Mutating a minibinder against a Flavobacteriales HotDog protein

The target is a HotDog ACOT-type domain-containing protein from Flavobacteriales, or possibly one domain of it.

Target sequence: MHVASPQIDPRIRPTSRFSFTVFPDSLNYAGTLFGGKLLAEMDLAASNAARKLLYKTPCDGLVTVHLSEVNFKSPGMLGDIVEIACTVNELGRTSITVDTRVTKESREGVCGLICTARFVFVALQNGKPFAHNLAESLS

Starting minibinder sequence: MPLVEFEYKNYRVKAYDAAEAFGAPSAGSGSYILIITPKDGSKINLSDDDLKEIVEEFFEKYKEKFS

In silico complex, binder last:
């Protein structure tokens, strides 16, 4: 007997896309996009994707539980337009997992993958983990 | 520097103010980021219940330290 795992219906997988240009104040000493800046933008983008699912629930907060899954492929460079694409891929009872994909386009029109990362959030109500039950509320 | 640090099973958990951890204004993910690392180099294998318990312990430790 095959036990089916819960799967997110593609119609309920909110995506968020954020873009920004790499300016000089975003560079480290090696002349590439500062990693802390990038991670902050990724956390924001991923949290917004999660928040869209929680908008009509009693949830009043999120905690980022960062698991070590950041995979860098290439650096961001001055003048690149960076896009962060976020997809909600898993729903726990209190948790929401968001996969992020960061791409760039140079001023010459050359595209590339900067990194991918997986963010896990725990939904809160009144400072406690909140069982959102989003996977179970969908039929 | 982490707000609190504790162990959960074979993991070390460090909780940070999000703005301080990234060196930038934290957006809307909330004020905290928890960094969880295995102490023995193993792959992270945490259930939803584990994550719930970790967050609960974070708030308990935070309250004890800063109340």
């Amino acid at each position: 007997m095959h036990v089916a795992s819960p799967q997110i219906d593609p119609r309920i997988r909110p995506t968020s896309r954020f873009s920004f240009t790499v300016f000089p104040d975003s560079l480290n000493y090696a002349g590439t996009l500062f990693g802390g800046k990038l991670l902050a933008e990724m956390d924001l983008a991923a949290s917004n994707a999660a928040r869209k699912l929680l908008y009509k629930t009693p949830c009043d907060g999120l905690v980022t539980v960062h698991l070590s899954e950041v995979n860098f492929k290439s650096p961001g460079m001055l003048g690149d337009i960076v896009e962060i694409a976020c997809t909600v891929n898993e729903l726990g009872r209190t948790s929401i997992t968001v996969d992020t994909r960061v791409t760039k386009e140079s001023r010459e029109g050359v595209c590339g993958l900067i990194c991918t990362a997986r963010f896990v959030f725990v939904a809160l109500q009144n400072g406690k983990p909140f069982a959102h039950n989003l996977a179970e509320s969908l039929s | 520097m982490p707000l609190v640090e504790f162990e959960y099973k074979n993991y070390r958990v460090k909780a940070y103010d999000a703005a301080e951890a990234f060196g930038a204004p934290s957006a809307g993910s909330g004020s905290y980021i928890l960094i969880i690392t295995p102490k023995d180099g193993s792959k992270i294998n945490l259930s939803d219940d584990d994550l719930k318990e970790i967050v609960e312990e974070f708030f308990e430790k935070y309250k004890e330290k800063f109340s």

Every structure described here, and every gain, loss or lack of change in binding, is estimated by computation rather than measured.

The first variant combines p.Phe22Glu, p.Ser29Arg and p.Glu56Lys, and is predicted to weaken binding greatly. In the parent, here the starting design, Phe22 in the first helix rests against target Leu39, Ala40 and Asp43. The binder's loop residue Ser29 hydrogen-bonds to that aspartate, while Glu56 in its second helix meets target Pro129. The variant cannot be placed reliably on the target. A glutamate beside Asp43 could cause repulsion, but the three mutations cannot be judged separately.

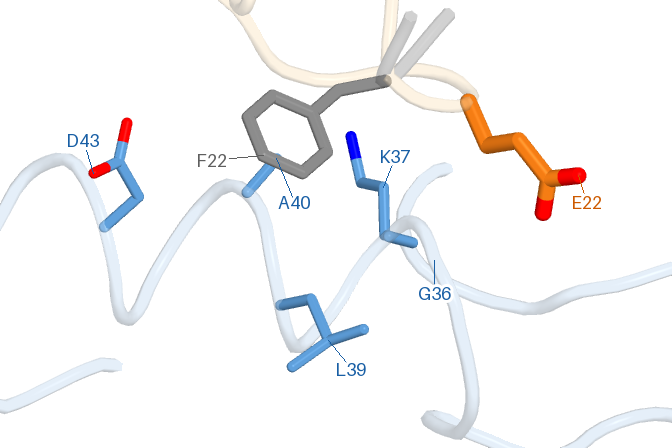
The site of p.Phe22Glu near target Leu39, Ala40 and Asp43, with the old side chain gray, the new one orange and target residues blue. The close-ups each come from a single predicted structure, whose polar contacts are dashed; the text counts only contacts that most of the models share.

With p.Thr37Leu, the modelled interaction is essentially unchanged. Thr37, on the binder's third strand, only grazes target Ser68, and leucine finds no lasting partner. Extra hydrophobic surface probably offers little when it has nothing to cover. The parent is retained.

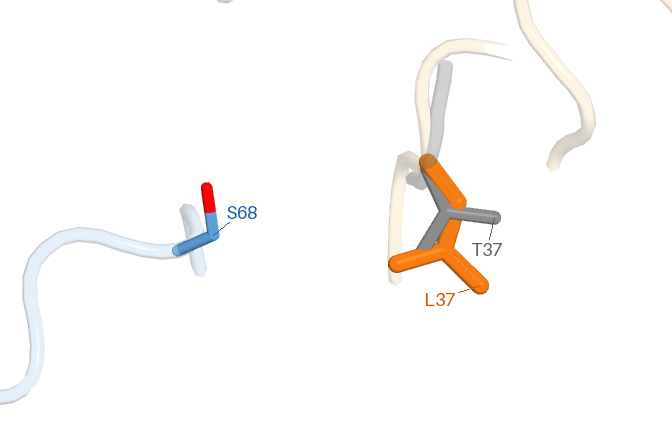
The p.Thr37Leu mutation beside target Ser68.

The p.Ala24Val variant is a better predicted binder. Ala24, in a binder loop, lightly touches Ala40 on a target helix. Valine also reaches Gly36 and Lys37, though its contacts remain light. Glycine and alanine leave room on a helix surface, which a compact branched side chain may help fill. This variant becomes the parent.

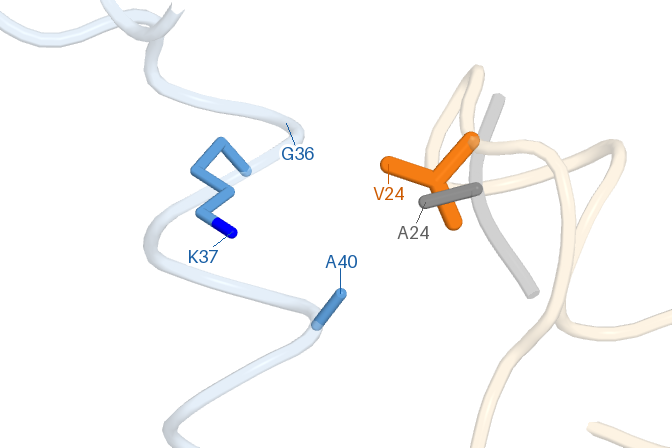
The p.Ala24Val mutation with target Gly36, Lys37 and Ala40.

Introducing p.Phe59Leu makes no appreciable difference to predicted binding. Phe59, in the binder's second helix, lies against target Val63 and Leu124. Leucine loses Val63 and only brushes Leu124, Gly127, Lys128 and Pro129. The thinner packing does not explain the even outcome, but the ring appears dispensable. The parent keeps phenylalanine.

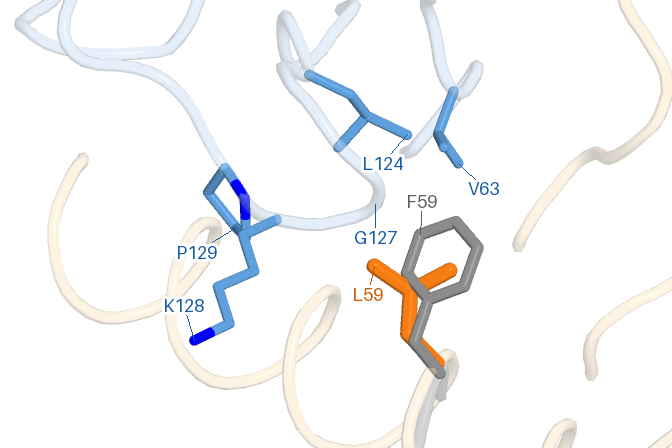
The p.Phe59Leu mutation among target Val63, Leu124, Gly127, Lys128 and Pro129.

The modelled interface deteriorates sharply with p.Val55Tyr. Val55 extends from the binder's second helix into a nonpolar patch formed by target Val63, Val122 and Pro129. With tyrosine there, no dependable bound arrangement emerges. The likely explanation is that a space suited to valine cannot take a much longer side chain. The mutation is discarded.

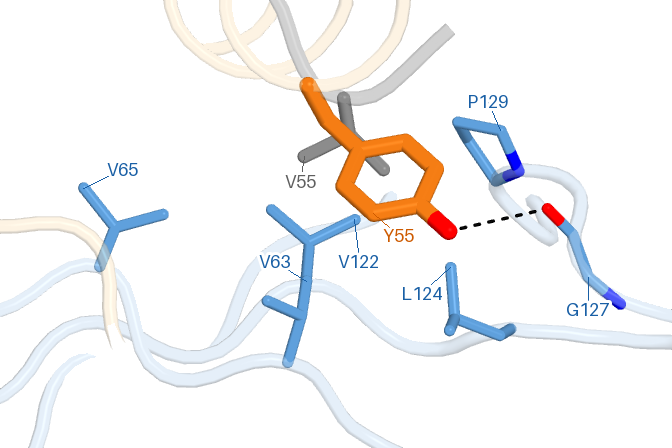
The p.Val55Tyr mutation with target Val63, Val122, Pro129 and their neighbours.

Together, p.Ala27Leu, p.Ser29Gly and p.Lys52Asp give a far poorer predicted binder. In the parent's loop, Ala27 has no consistent contact and Ser29 makes a backbone hydrogen bond to target Arg51. Lys52, in the binder's second helix, leans on target Pro129. The variant's position on the target is uncertain. Glycine may loosen the loop, and aspartate lacks lysine's long aliphatic stem, but no single cause can be identified. None of the three is kept.

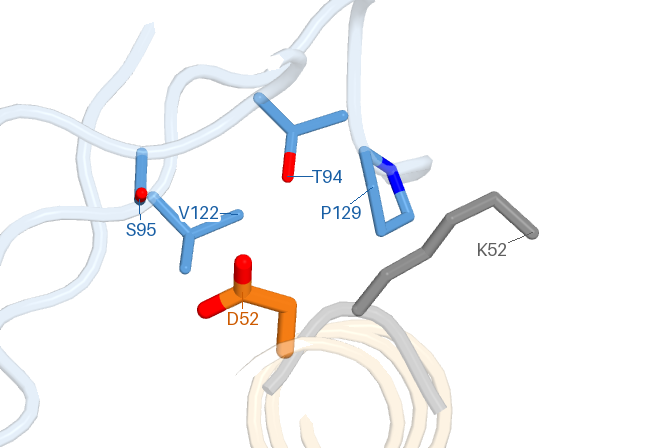
The site of p.Lys52Asp near target Thr94, Ser95, Val122 and Pro129, with the variant laid onto the parent's pose.

Next, p.Val55Met makes the modelled interaction much weaker. The parent's contacts from Val55 to target Val63, Val122 and Pro129 give way to a complex with no trustworthy geometry. Methionine is hydrophobic and flexible, yet it fares much as tyrosine does. Both are longer than valine, which suggests that size and shape matter here beyond nonpolar character. Val55 stays.

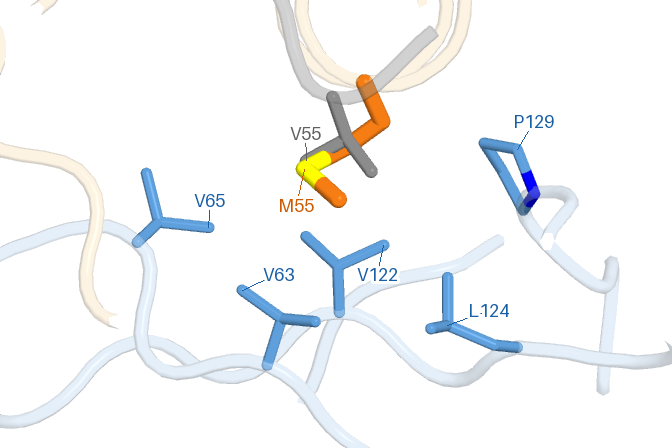
The p.Val55Met mutation with target Val63, Val65, Val122, Leu124 and Pro129.

A large drop in predicted binding follows p.Leu51Asp. Leu51, also in the binder's second helix, makes only glancing contacts with target Val65, Leu67, Ser95, Val120 and Val122. The variant has no well-defined binding mode. Those surroundings are mostly hydrophobic, so aspartate would probably give up water without finding a compensating charge. Even a lightly touching residue can be sensitive to chemistry, and leucine is retained.

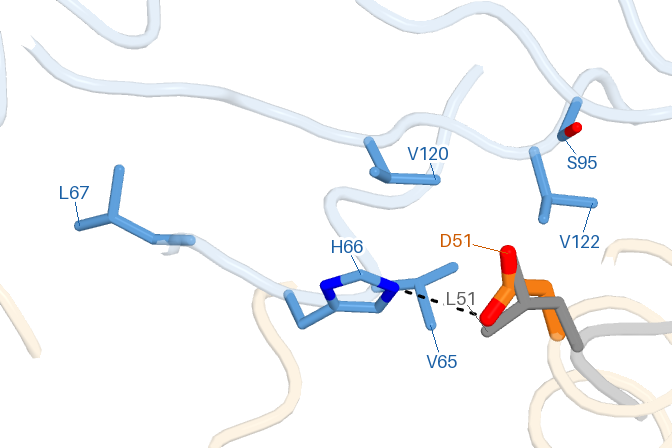
The site of p.Leu51Asp near target Val65, Leu67, Ser95, Val120 and Val122.

The p.Glu56Val variant binds about as well as the parent in the prediction. Both glutamate and valine at this position in the binder's second helix sit against target Pro129. The contact therefore seems to need no negative charge, and making it more hydrophobic brings no evident benefit. The parent is unchanged.

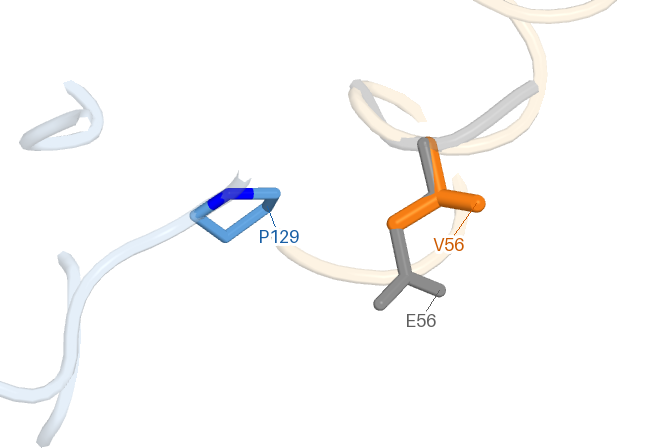
The p.Glu56Val mutation next to target Pro129.

At the same position, p.Glu56Phe is predicted to weaken binding. Phenylalanine preserves the contact with target Pro129 and adds one with Lys128, so the contacts alone do not account for the decline. Since valine is tolerated, the bulky ring is a more plausible cause than the missing charge. Glu56 remains.

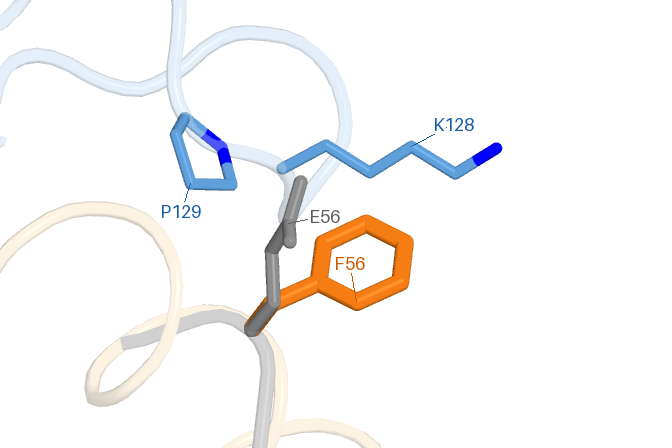
The p.Glu56Phe mutation with target Lys128 and Pro129.

When p.Ser29Tyr, p.Tyr32Ser and p.Asp49Tyr are combined, the modelled interface deteriorates. The binder loses the backbone hydrogen bond from Ser29 to target Arg51 and the salt bridge from Asp49, in its second helix, to target Arg93. Neither new tyrosine gains a stable contact. Ser32, on the binder's third strand, still pairs with target Thr64, as that bond uses only backbone atoms. The lost polar interactions may explain the result, though their shares are unknown. The variant is set aside.

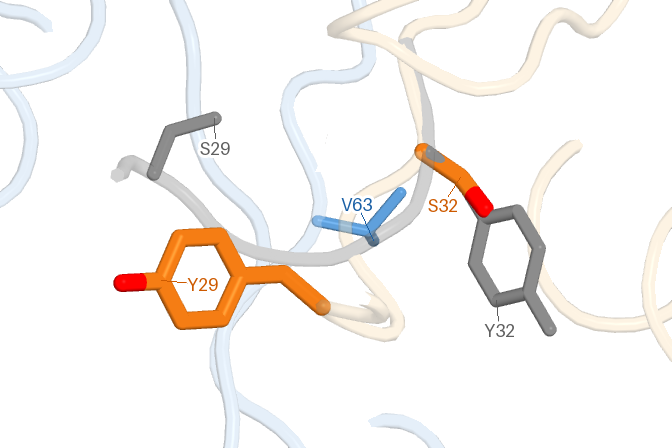
The sites of p.Ser29Tyr and p.Tyr32Ser with target Val63, with the parent laid onto the variant's pose.

With p.Ile33Val, the modelled interaction gets stronger. This residue on the binder's third strand contacts target Thr64 both before and after the mutation. The gains appear elsewhere, as binder Val24 settles against target Phe34 and Gly36, and binder Ser29 against target Leu44. Valine keeps the branching that suits a strand, and having one carbon fewer may let the binder seat more closely. This variant is the new parent.

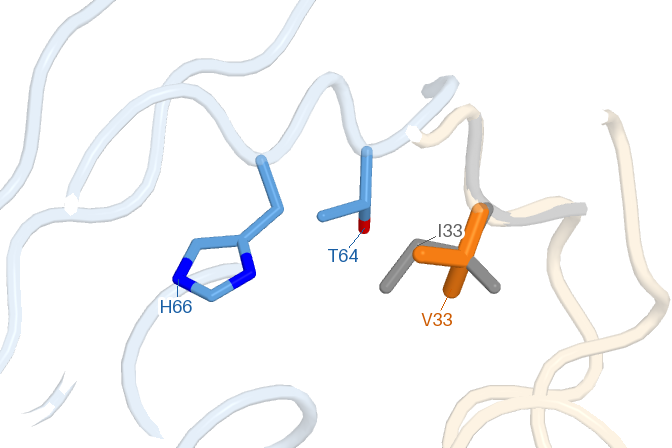
The p.Ile33Val mutation beside target Thr64 and His66.

Predicted binding holds roughly steady with p.Lys52Phe. Like lysine, the ring lies on target Pro129, and it also reaches Thr94. Meanwhile, binder Val24 loses its packing against target Gly36. The gain and loss may offset each other, and a positive charge appears unnecessary at this binder position. The mutation is not carried forward.

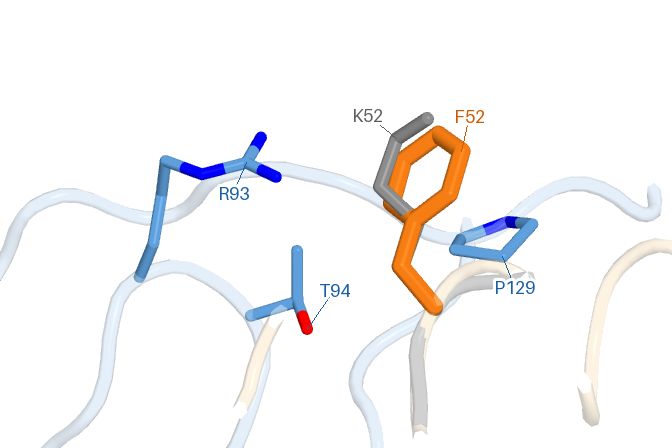
The p.Lys52Phe mutation near target Arg93, Thr94 and Pro129.

The modelled interface improves with the combination of p.Ala18His, p.Ile44Phe and p.Lys52Ala. In the binder's first helix, Ala18 only skims target Asp43, whereas His18 hydrogen-bonds to it and nestles against Ala40 and Leu44. In a binder loop, Ile44 has no persistent partner, but Phe44 meets target His66. Binder Ala52 maintains the contact with target Pro129.

Elsewhere, binder Val24 packs more firmly against target Ala40, binder Phe22 loses target Gly36, and binder Ser29 gives up a hydrogen bond to target Asp43 and its contact with Leu44. Histidine can donate a hydrogen bond to a carboxylate while covering nearby nonpolar surface, and phenylalanine offers a flat face to a histidine ring. Either could help, but no mutation is tested alone. All three pass into the new parent.

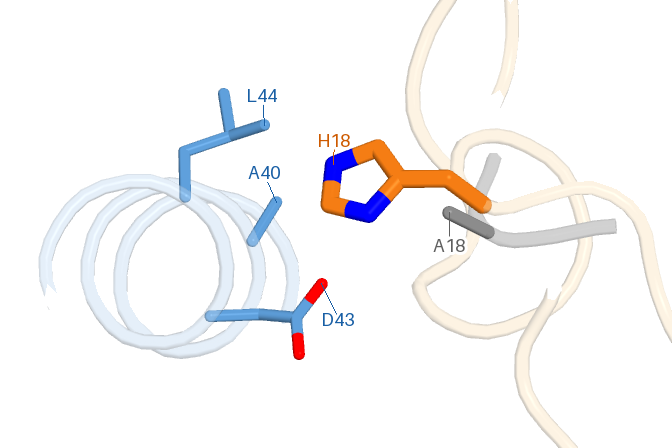
The p.Ala18His mutation with target Ala40, Asp43 and Leu44.

The p.Glu7Thr mutation leaves the modelled interaction much as it is. Neither residue at this position on the binder's first strand makes sustained contact with the target, which fits the neutral result. The parent stays in place.

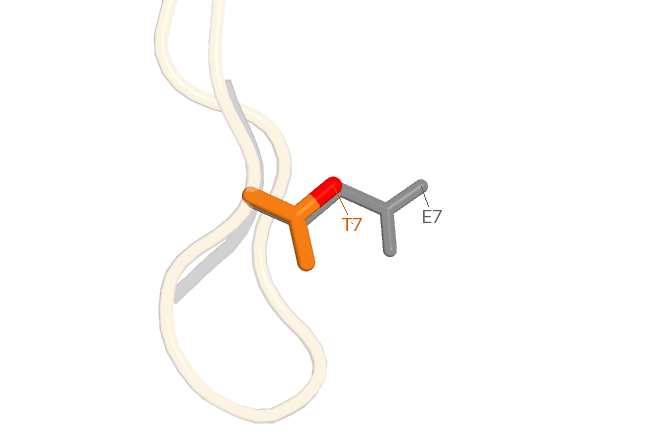
The p.Glu7Thr mutation, with no target residue close enough to be drawn.

Combining p.Phe22Ala, p.Asp48Ala and p.Glu56Asn is predicted to weaken binding severely. In the parent, Phe22 covers target Leu39, Ala40 and Asp43, and Glu56 touches target Pro129. Asp48, in the binder's second helix, lies against target Gly92 and Arg93, and hydrogen-bonds to the backbone of Arg93, Thr94 and Ser95 and to the Ser95 side chain. No credible complex is obtained for the variant. Alanine can replace neither the ring's packing nor the carboxylate's bonds, so both losses are plausible causes, and an effect of asparagine cannot be excluded. The variant is dropped.

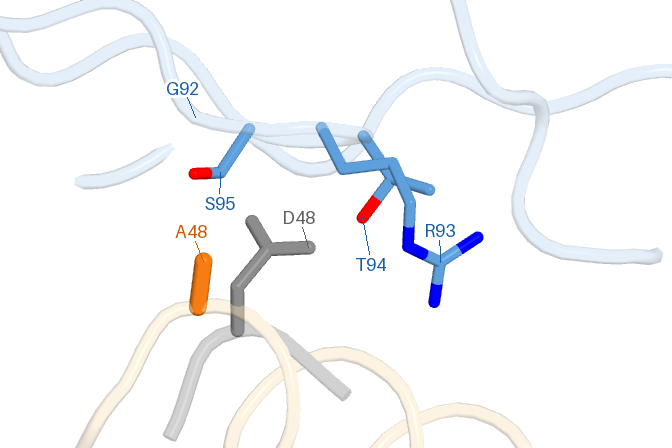
The site of p.Asp48Ala near target Gly92, Arg93, Thr94 and Ser95.

The best design overall carries p.Ala18His, p.Ala24Val, p.Ile33Val, p.Ile44Phe and p.Lys52Ala. It is a far better predicted binder than the starting design, and its interface is modelled with confidence.

Final minibinder sequence: MPLVEFEYKNYRVKAYDHAEAFGVPSAGSGSYVLIITPKDGSKFNLSDDDLAEIVEEFFEKYKEKFS

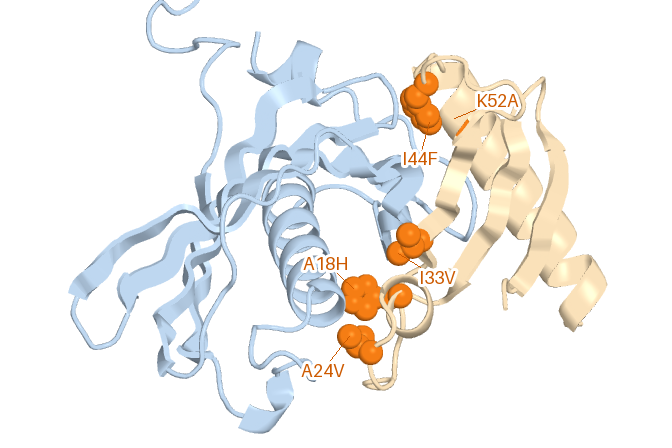
The whole final complex, with the target pale blue, the binder pale orange and the side chains that differ from the start as orange spheres.

Against this target, the predictions favor a binder strand that pairs with the backbone of target Thr64 through positions 32 and 34. Along that strand, valine is preferred to isoleucine at 33, while Leu34 and Ile36 cover target Val65. Beside it, the target's hydrophobic surface around Val63, Val65, Val122 and Pro129 suits a nonpolar residue at binder position 51 and a compact one at 55. Binder position 59 accepts either phenylalanine or leucine.

On the target helix spanning Gly36 to Leu44, the predictions favor valine at binder position 24, and the best design also has Phe22 and a hydrogen-bonding His18. It further places Phe44 against target His66, and the acidic Asp48 and Asp49 at the target's Gly92 to Ser95 segment. Apart from Val24, these residues are supported by their contacts and by combined mutations, so their individual worth is less certain.

Binder position 52 accommodates several side chains, and positions 7 and 37 are indifferent to the substitutions tried. The predictions argue against a negative charge at 51, longer side chains at 55 and a bulky ring at 56, and more tentatively against removing the ring at 22 or the carboxylates at 48 and 49.